The target was the exodeoxyribonuclease 7 small subunit from a Chloroflexota bacterium.

Target sequence: MTEKTDSYEKKFELLEILVRKLEESSNIEESVKIFDEAIKLAKECHTLLQKSSLRIKQIEDDWNNIINNDE

Starting nanobody, numbered sequentially along the chain: QVQLVETGGGLVQPGGSLRLSCTASGFTGTITTWTWYRQAPGKQRELVAVIMPTVDITNYTDSVRGRFTISRDNTKNMVYLQMNSLKPEDTAVYYCNVNSEDSWGQGTQVTVSS

Modelled complex:
Amino acid sequence: MTEKTDSYEKKFELLEILVRKLEESSNIEESVKIFDEAIKLAKECHTLLQKSSLRIKQIEDDWNNIINNDE
Amino acid sequence: QVQLVETGGGLVQPGGSLRLSCTASGFTGTITTWTWYRQAPGKQRELVAVIMPTVDITNYTDSVRGRFTISRDNTKNMVYLQMNSLKPEDTAVYYCNVNSEDSWGQGTQVTVSS
């Protein structure tokens, strides 16, 4: 498993914990704090997915350049 | 780059106790999450305990709930894991982590054996 994929999975595991704690919360002030932290973590997960997508495109471009230059 | 150093592991008999410590140095942000993971030979690294000080949350994997306690020193960049009532299945290398970043220390070996 790649370094970025492993980090994504660990962050997602923590996000699941936050969501469960949010579901259990009966205090509005507590819920807002948990929700805010969950949103920050979800943004980190999204950023990791975007970086993976860009890296895949770069690999495709590199392969295409190699293939087009070989006879 | 953050450096993580785990200490406190050792050999202990079933039913015994150990206290693990982890220091973080070189971190350039706010530590919002401390986690302990463990990895037994031939297995994937698994979550053991988490503390999120900013939201006052602690959580444990089911197999250690009631036996292990995660805590941190508010004045230092340190996290602890108090492990009580140790069982042979707790045998693993234990790793700490901060903010779910992909930086890992060497870990500390815990061996529970009669």
């Amino acid at each position: 498993m790649t370094e970025k994929t492993d980090s994504y999975e660990k962050k997602f595991e923590l996000l699941e914990i936050l969501v469960r704690k949010l579901e259990e919360s009966s205090n509005i002030e507590e819920s807002v704090k948990i929700f805010d932290e969950a949103i920050k973590l979800a943004k980190e997960c999204h950023t990791l997915l975007q970086k993976s997508s860009l890296r895949i495109k770069q690999i495709e471009d590199d392969w295409n350049n190699i293939i087009n230059n070989d006879e | 780059q953050v450096q993580l150093v785990e200490t406190g592991g050792g050999l202990v008999q079933p039913g015994g106790s150990l206290r693990l410590s982890c220091t973080a140095s070189g971190f350039t942000g706010t530590i919002t999450t401390w986690t302990w993971y463990r990895q037994a030979p031939g297995k994937q690294r698994e979550l053991v305990a988490v503390i999120m000080p900013t939201v006052d949350i602690t959580n444990y994997t089911d197999s250690v709930r009631g036996r292990f306690t995660i805590s941190r020193d508010n004045t230092k960049n340190m996290v602890y894991l108090q492990m009580n009532s140790l069982k042979p299945e707790d045998t693993a290398v234990y790793y700490c982590n901060v903010n779910s970043e992909d930086s890992w220390g060497q870990g500390t070996q815990v061996t529970v054996s009669s």

No binder described here was made or assayed, and all structures and outcomes are computed predictions.

The first trial applied Thr33Lys+Ser100Arg+Asp102Pro to the starting nanobody, the initial parent. In CDR1, Thr33 had grazed the target's Leu14. In CDR3, Ser100 had hydrogen-bonded through backbone to the target's Ser7 and rested against Lys11, while Asp102 lay near its Glu3 and Asp6. The variant came out level in the prediction and was not kept. It docked differently, with Lys33 and Arg100 forming salt bridges to the target's Asp36 and Pro102 finding no steady partner.

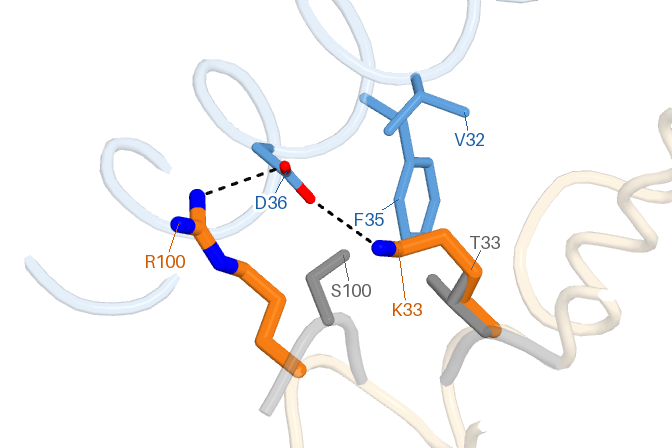
Ser100Arg and Thr33Lys near target Val32, Phe35 and Asp36, with the old binder laid onto the new pose, old side chains gray, new ones orange and target residues blue. These views use one predicted model apiece and draw its polar contacts as dashes; a bond that most other predictions lack is treated as absent in the text.

Next, Asp102Leu removed the negative charge beside the target's acidic Glu3 and Asp6. It came out behind the parent in the prediction. The pose changed, and Leu102 made no lasting contact. Relieving an apparent repulsion was evidently not enough in this setting.

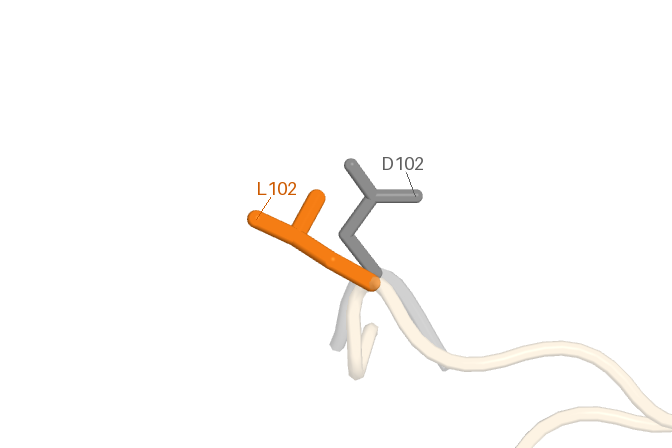
Asp102Leu with the old binder laid onto the new pose and no target residue near enough to draw.

Asn99His changed a CDR3 residue that had made a backbone hydrogen bond to the target's Lys11. The prediction put it behind the parent. No reliable pose emerged, so contacts could not explain the loss.

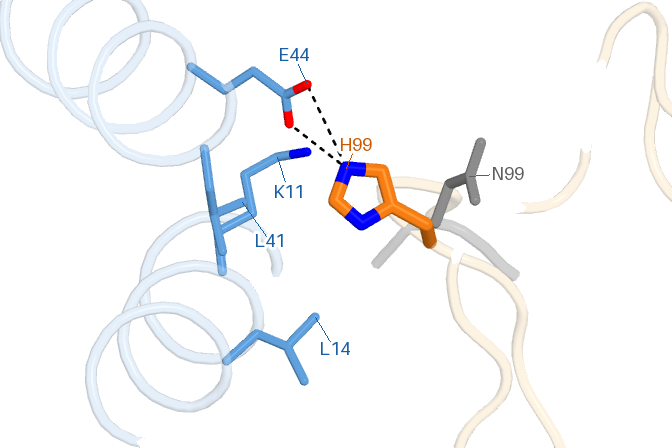
Asn99His with target Lys11, Leu14, Leu41 and Glu44.

In CDR2, Met52Phe replaced a flexible side chain lying against the target's Leu14 and Leu18. This variant came out far ahead in the prediction and became the parent. Phe52 touched the same leucines, and the nearby binder residue Thr54 gained a hydrogen bond to the target's Glu37. A broad, rigid ring probably covered this hydrophobic patch of helix better than methionine had.

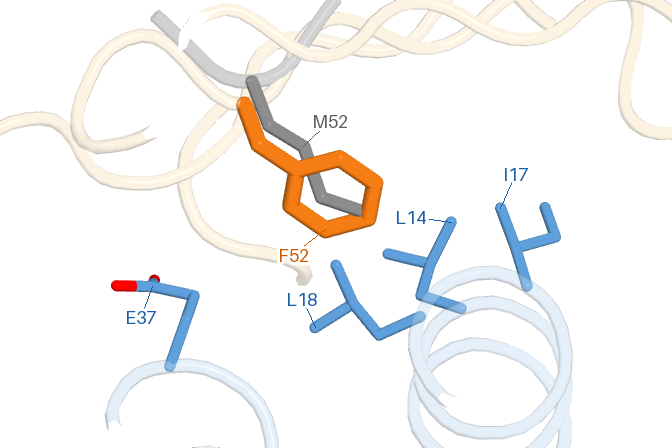
Met52Phe with target Leu14, Ile17, Leu18 and Glu37.

Thr32Arg followed, at a CDR1 position that had only brushed the target's Glu37. It came out ahead in the prediction and was carried forward with Phe52. Arg32 formed salt bridges with the target's Glu37 and Glu44 and lay along Lys40. Its length and positive charge likely let it engage acidic groups that threonine could hardly reach.

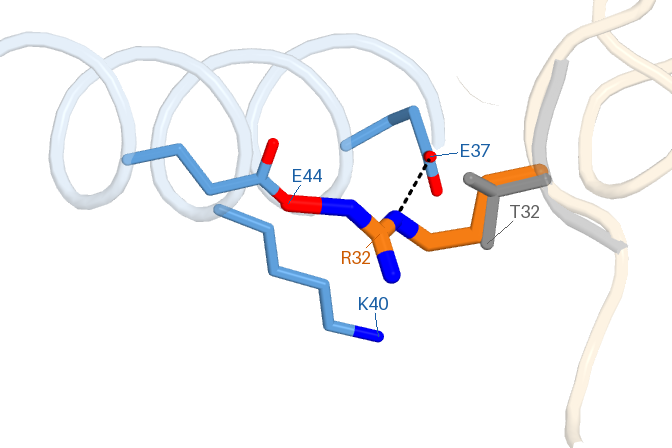
Thr32Arg with target Glu37, Lys40 and Glu44.

Asn59Glu put an acid in CDR2, where asparagine had rested on the target's Ile17 and Lys21. The prediction left it even with the parent, which stayed. Glu59 kept those contacts and added a salt bridge to Lys21. Surface charge pairs often gain little because both partners must give up water, which may have applied here.

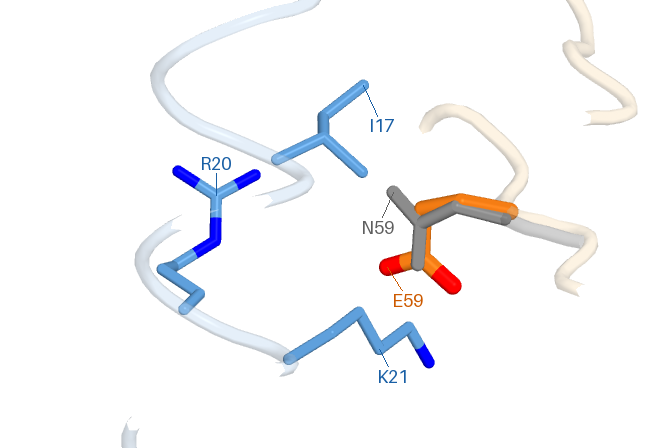
Asn59Glu with target Ile17, Arg20 and Lys21.

Thr33Asn altered a residue that now sat against the target's Leu14. Again the variant came out level in the prediction and was set aside. Asn33 still touched Leu14. Elsewhere, the binder's Ser100 and Glu101 picked up contacts with the target's Lys10 while its Tyr37 lost that contact, so small gains and losses may have cancelled.

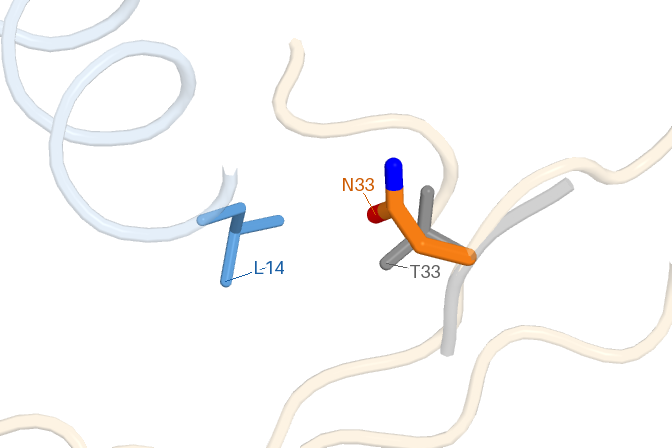
Thr33Asn beside target Leu14.

Arg32Thr+Phe52Met+Thr54Ile reversed both accepted edits and changed a further CDR2 residue. Arg32 had paired with the target's Glu37 and Glu44, Phe52 had covered Leu14 and Leu18, and Thr54 had hydrogen-bonded to Glu37. The combination came out far behind in the prediction. The nanobody adopted another pose, with Thr32 on the target's Phe35 and Ile39, Met52 on Leu22, Ser31 and Phe35, and Ile54 without a steady contact. Undoing the earlier gains plausibly explained much of this, leaving the effect of Ile54 unknown.

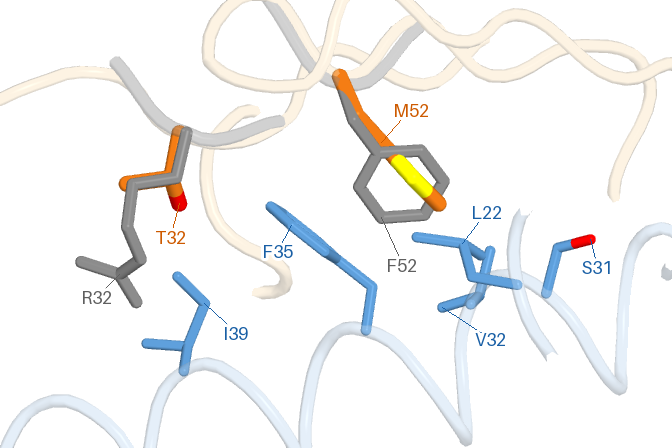
Phe52Met and Arg32Thr near target Leu22, Ser31, Val32, Phe35 and Ile39, with the old binder laid onto the new pose.

Val50Phe+Val55Tyr+Ile57Asp remodelled the aliphatic residues of CDR2. Val50 had touched the target's Leu14, Val55 its Lys33, and Ile57 its Lys21 and Ile34. In the prediction, the variant came out far behind. Phe50 spread over the target's Leu14, Ile17 and Leu18, Tyr55 hydrogen-bonded to Asp36, and Asp57 paired with Lys21. However, the contact from position 57 to Ile34 vanished, as did the binder's Arg32 bridge to Glu37 and Thr35 contact with Leu14. Added bulk and lost hydrophobic cover may both have hurt, but no edit was isolated.

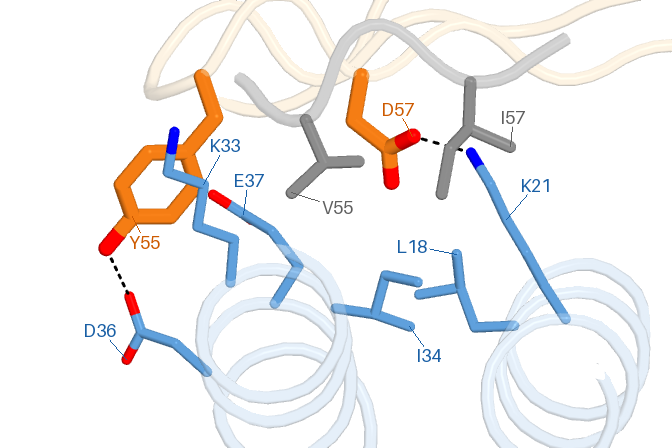
Val55Tyr and Ile57Asp with target Leu18, Lys21, Lys33, Ile34, Asp36 and Glu37.

Val55Ser placed a small hydroxyl side chain where valine had leaned on the target's Lys33. It finished level with the parent in the prediction and was not adopted. Ser55 hydrogen-bonded to the target's Glu37, while the binder's Thr54 and Arg32 lost their bonds to that glutamate. Glu37 seemed simply to have traded partners.

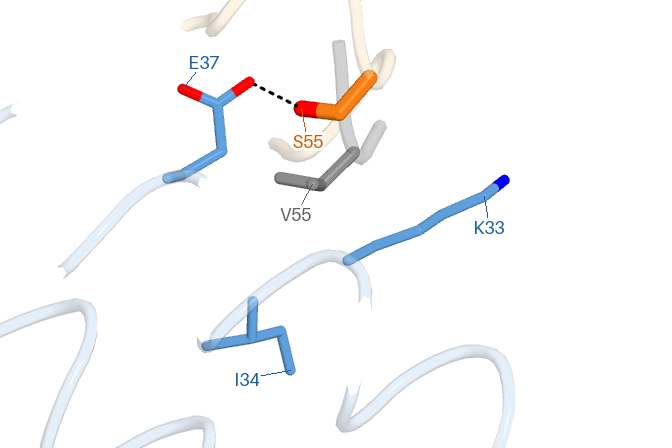
Val55Ser with target Lys33, Ile34 and Glu37.

The next trial combined Asn59Glu+Ser100Ile+Asp102Leu. Asn59 had rested on the target's Ile17 and Lys21, Ser100 had made backbone hydrogen bonds to Ser7 and Lys11, and Asp102 had scarcely reached Ser7. Together the edits came out ahead in the prediction, and all joined the parent. Glu59 bridged to the target's Lys21, Leu102 touched Glu3, and Ile100 nestled among Ser7, Lys10, Lys11 and Leu14. Lysine stems are nonpolar and, with Leu14, could offer isoleucine a hydrophobic seat. That made Ile100 an attractive explanation, since Glu59 alone had been neutral and Leu102 alone unfavorable on earlier parents, but it was never tried separately.

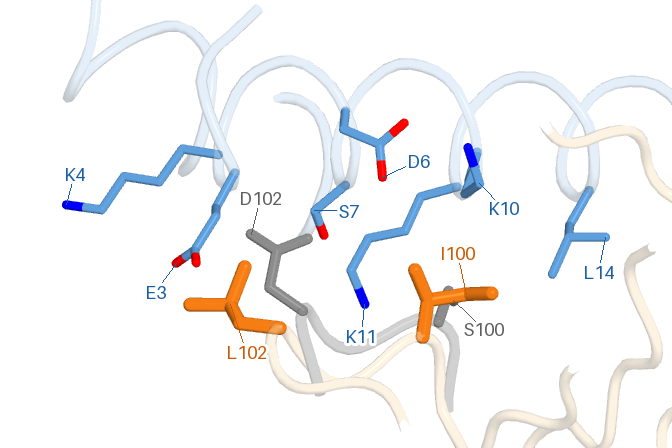
Ser100Ile and Asp102Leu with target Glu3, Lys4, Asp6, Ser7, Lys10, Lys11 and Leu14.

Ile100Trp enlarged the side chain seated among the target's Ser7, Lys10, Lys11 and Leu14. The prediction placed it far behind the parent. Trp100 reached the target's Leu41 but left Ser7 and Lys10. The binder also lost the Asn99 backbone bond to Lys11 and a contact between Phe52 and Ile17. The indole was probably too large to fit without disturbing its neighbors.

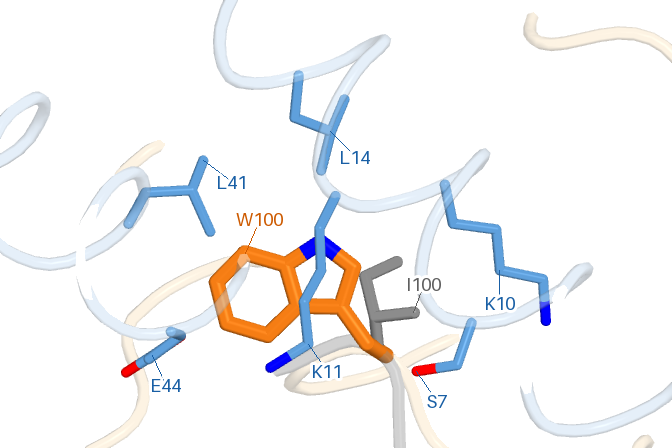
Ile100Trp with target Ser7, Lys10, Lys11, Leu14, Leu41 and Glu44.

Phe52Leu+Ile100Arg+Leu102Phe changed the ring on the target's Leu14, Ile17 and Leu18, the isoleucine beside its Lys10 and Lys11, and the leucine at its Glu3. This set came out far behind in the prediction, with no dependable pose. Less coverage at position 52 and a positive charge facing the lysines were both plausible causes, though they could not be separated from each other or from Phe102.

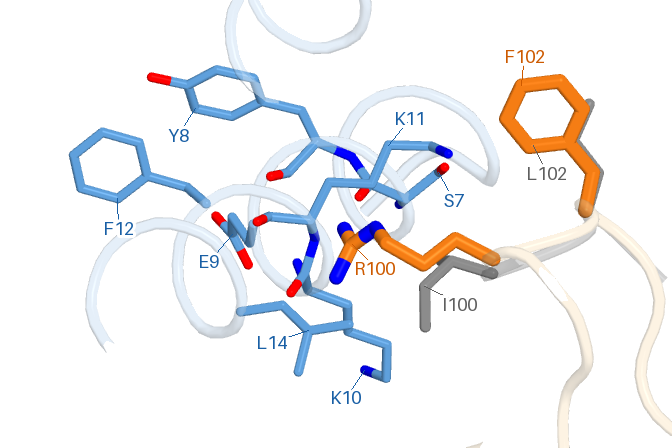
Ile100Arg and Leu102Phe near target Ser7, Tyr8, Glu9, Lys10, Lys11, Phe12 and Leu14, with the variant laid onto the parent's pose.

Phe52Asp+Thr54Asn+Glu59Gln fell entirely within CDR2. Phe52 had covered the target's Leu14, Ile17 and Leu18, Thr54 had bonded to Glu37, and Glu59 had paired with Lys21. The variant came out far behind in the prediction. It too lacked a credible pose. Putting a carboxylate on the hydrophobic patch was the likeliest problem, although the other edits may have contributed.

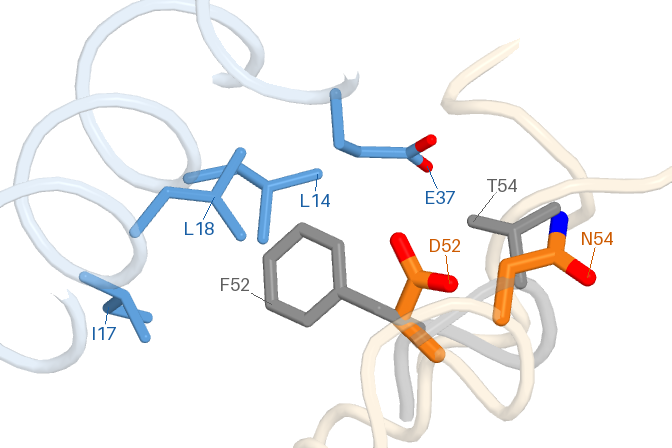
Phe52Asp and Thr54Asn with target Leu14, Ile17, Leu18 and Glu37.

Glu59Asp shortened the acid that touched the target's Ile17 and bridged to Lys21. The two designs came out even in the prediction, and Glu59 remained. Asp59 lay against both target residues without the salt bridge, suggesting once more that this charge pair added little.

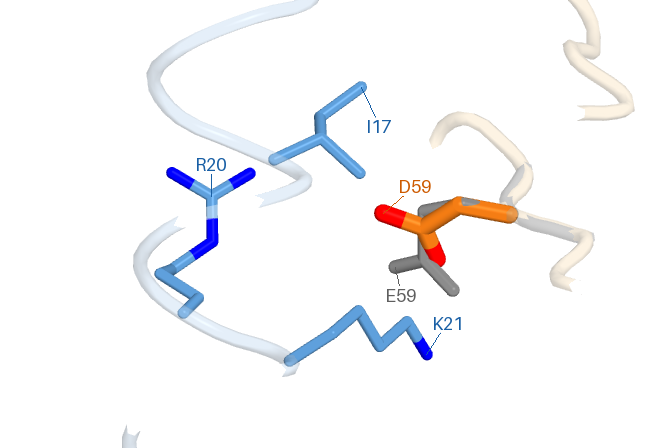
Glu59Asp with target Ile17, Arg20 and Lys21.

Asn99Leu made a nonpolar substitution at the residue whose backbone bond engaged the target's Lys11. It came out behind in the prediction. Leu99 retained that bond and reached the target's Lys10 and Leu14, but the binder's Ile100 lost Lys10 and Lys11, and Phe52 lost Ile17. As histidine had also fared poorly, this position may have had little room for anything bulkier than asparagine.

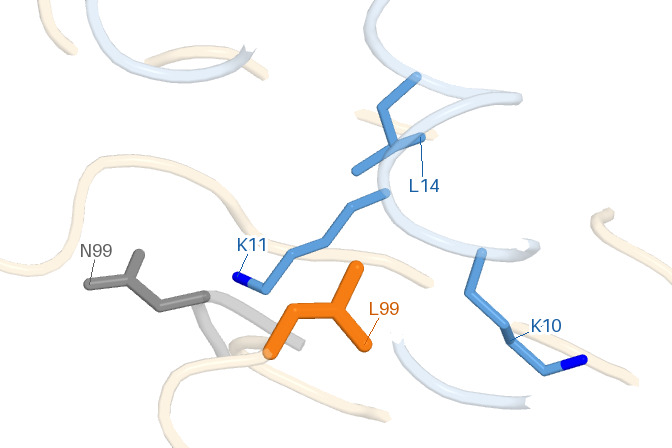
Asn99Leu with target Lys10, Lys11 and Leu14.

The best design therefore carried Thr32Arg+Met52Phe+Asn59Glu+Ser100Ile+Asp102Leu. It came out far ahead of the starting nanobody in the prediction, with a confidently modelled interface.

Final sequence: QVQLVETGGGLVQPGGSLRLSCTASGFTGTIRTWTWYRQAPGKQRELVAVIFPTVDITEYTDSVRGRFTISRDNTKNMVYLQMNSLKPEDTAVYYCNVNIELSWGQGTQVTVSS

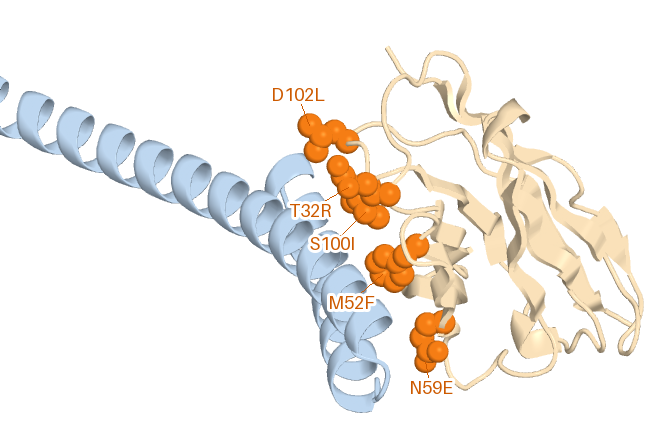
The whole final complex, with the target pale blue, the binder pale orange and side chains that differ from the start as orange spheres.

Overall, the predictions favored a binder that closely covered the target's helical patch of Leu14, Ile17 and Leu18. Phenylalanine at binder position 52 gave the largest single gain, with Thr33, Thr35, Leu47 and Val50 gathered around Leu14 and Ile57 reaching Ile34. Toward the target's Lys10 and Lys11, the preferred arrangement was a compact asparagine at 99 and a medium-sized hydrophobic isoleucine at 100, alongside framework Tyr37 and Trp104 on Lys10. At the acidic edge around the target's Glu37, a long, positive arginine at 32 helped, and Thr54 supplied a hydrogen bond.

Binder positions 33, 55 and 59 tolerated modest polar substitutions, and leucine at 102 was favored only in combination. The predictions argued against greater bulk at 99 and tryptophan at 100. Less directly, because these edits came in groups, they also argued against giving up the ring at 52 or loading CDR2 with further aromatics while making position 57 acidic. New salt bridges and hydrogen bonds did not reliably improve predicted binding, especially when they displaced existing contacts.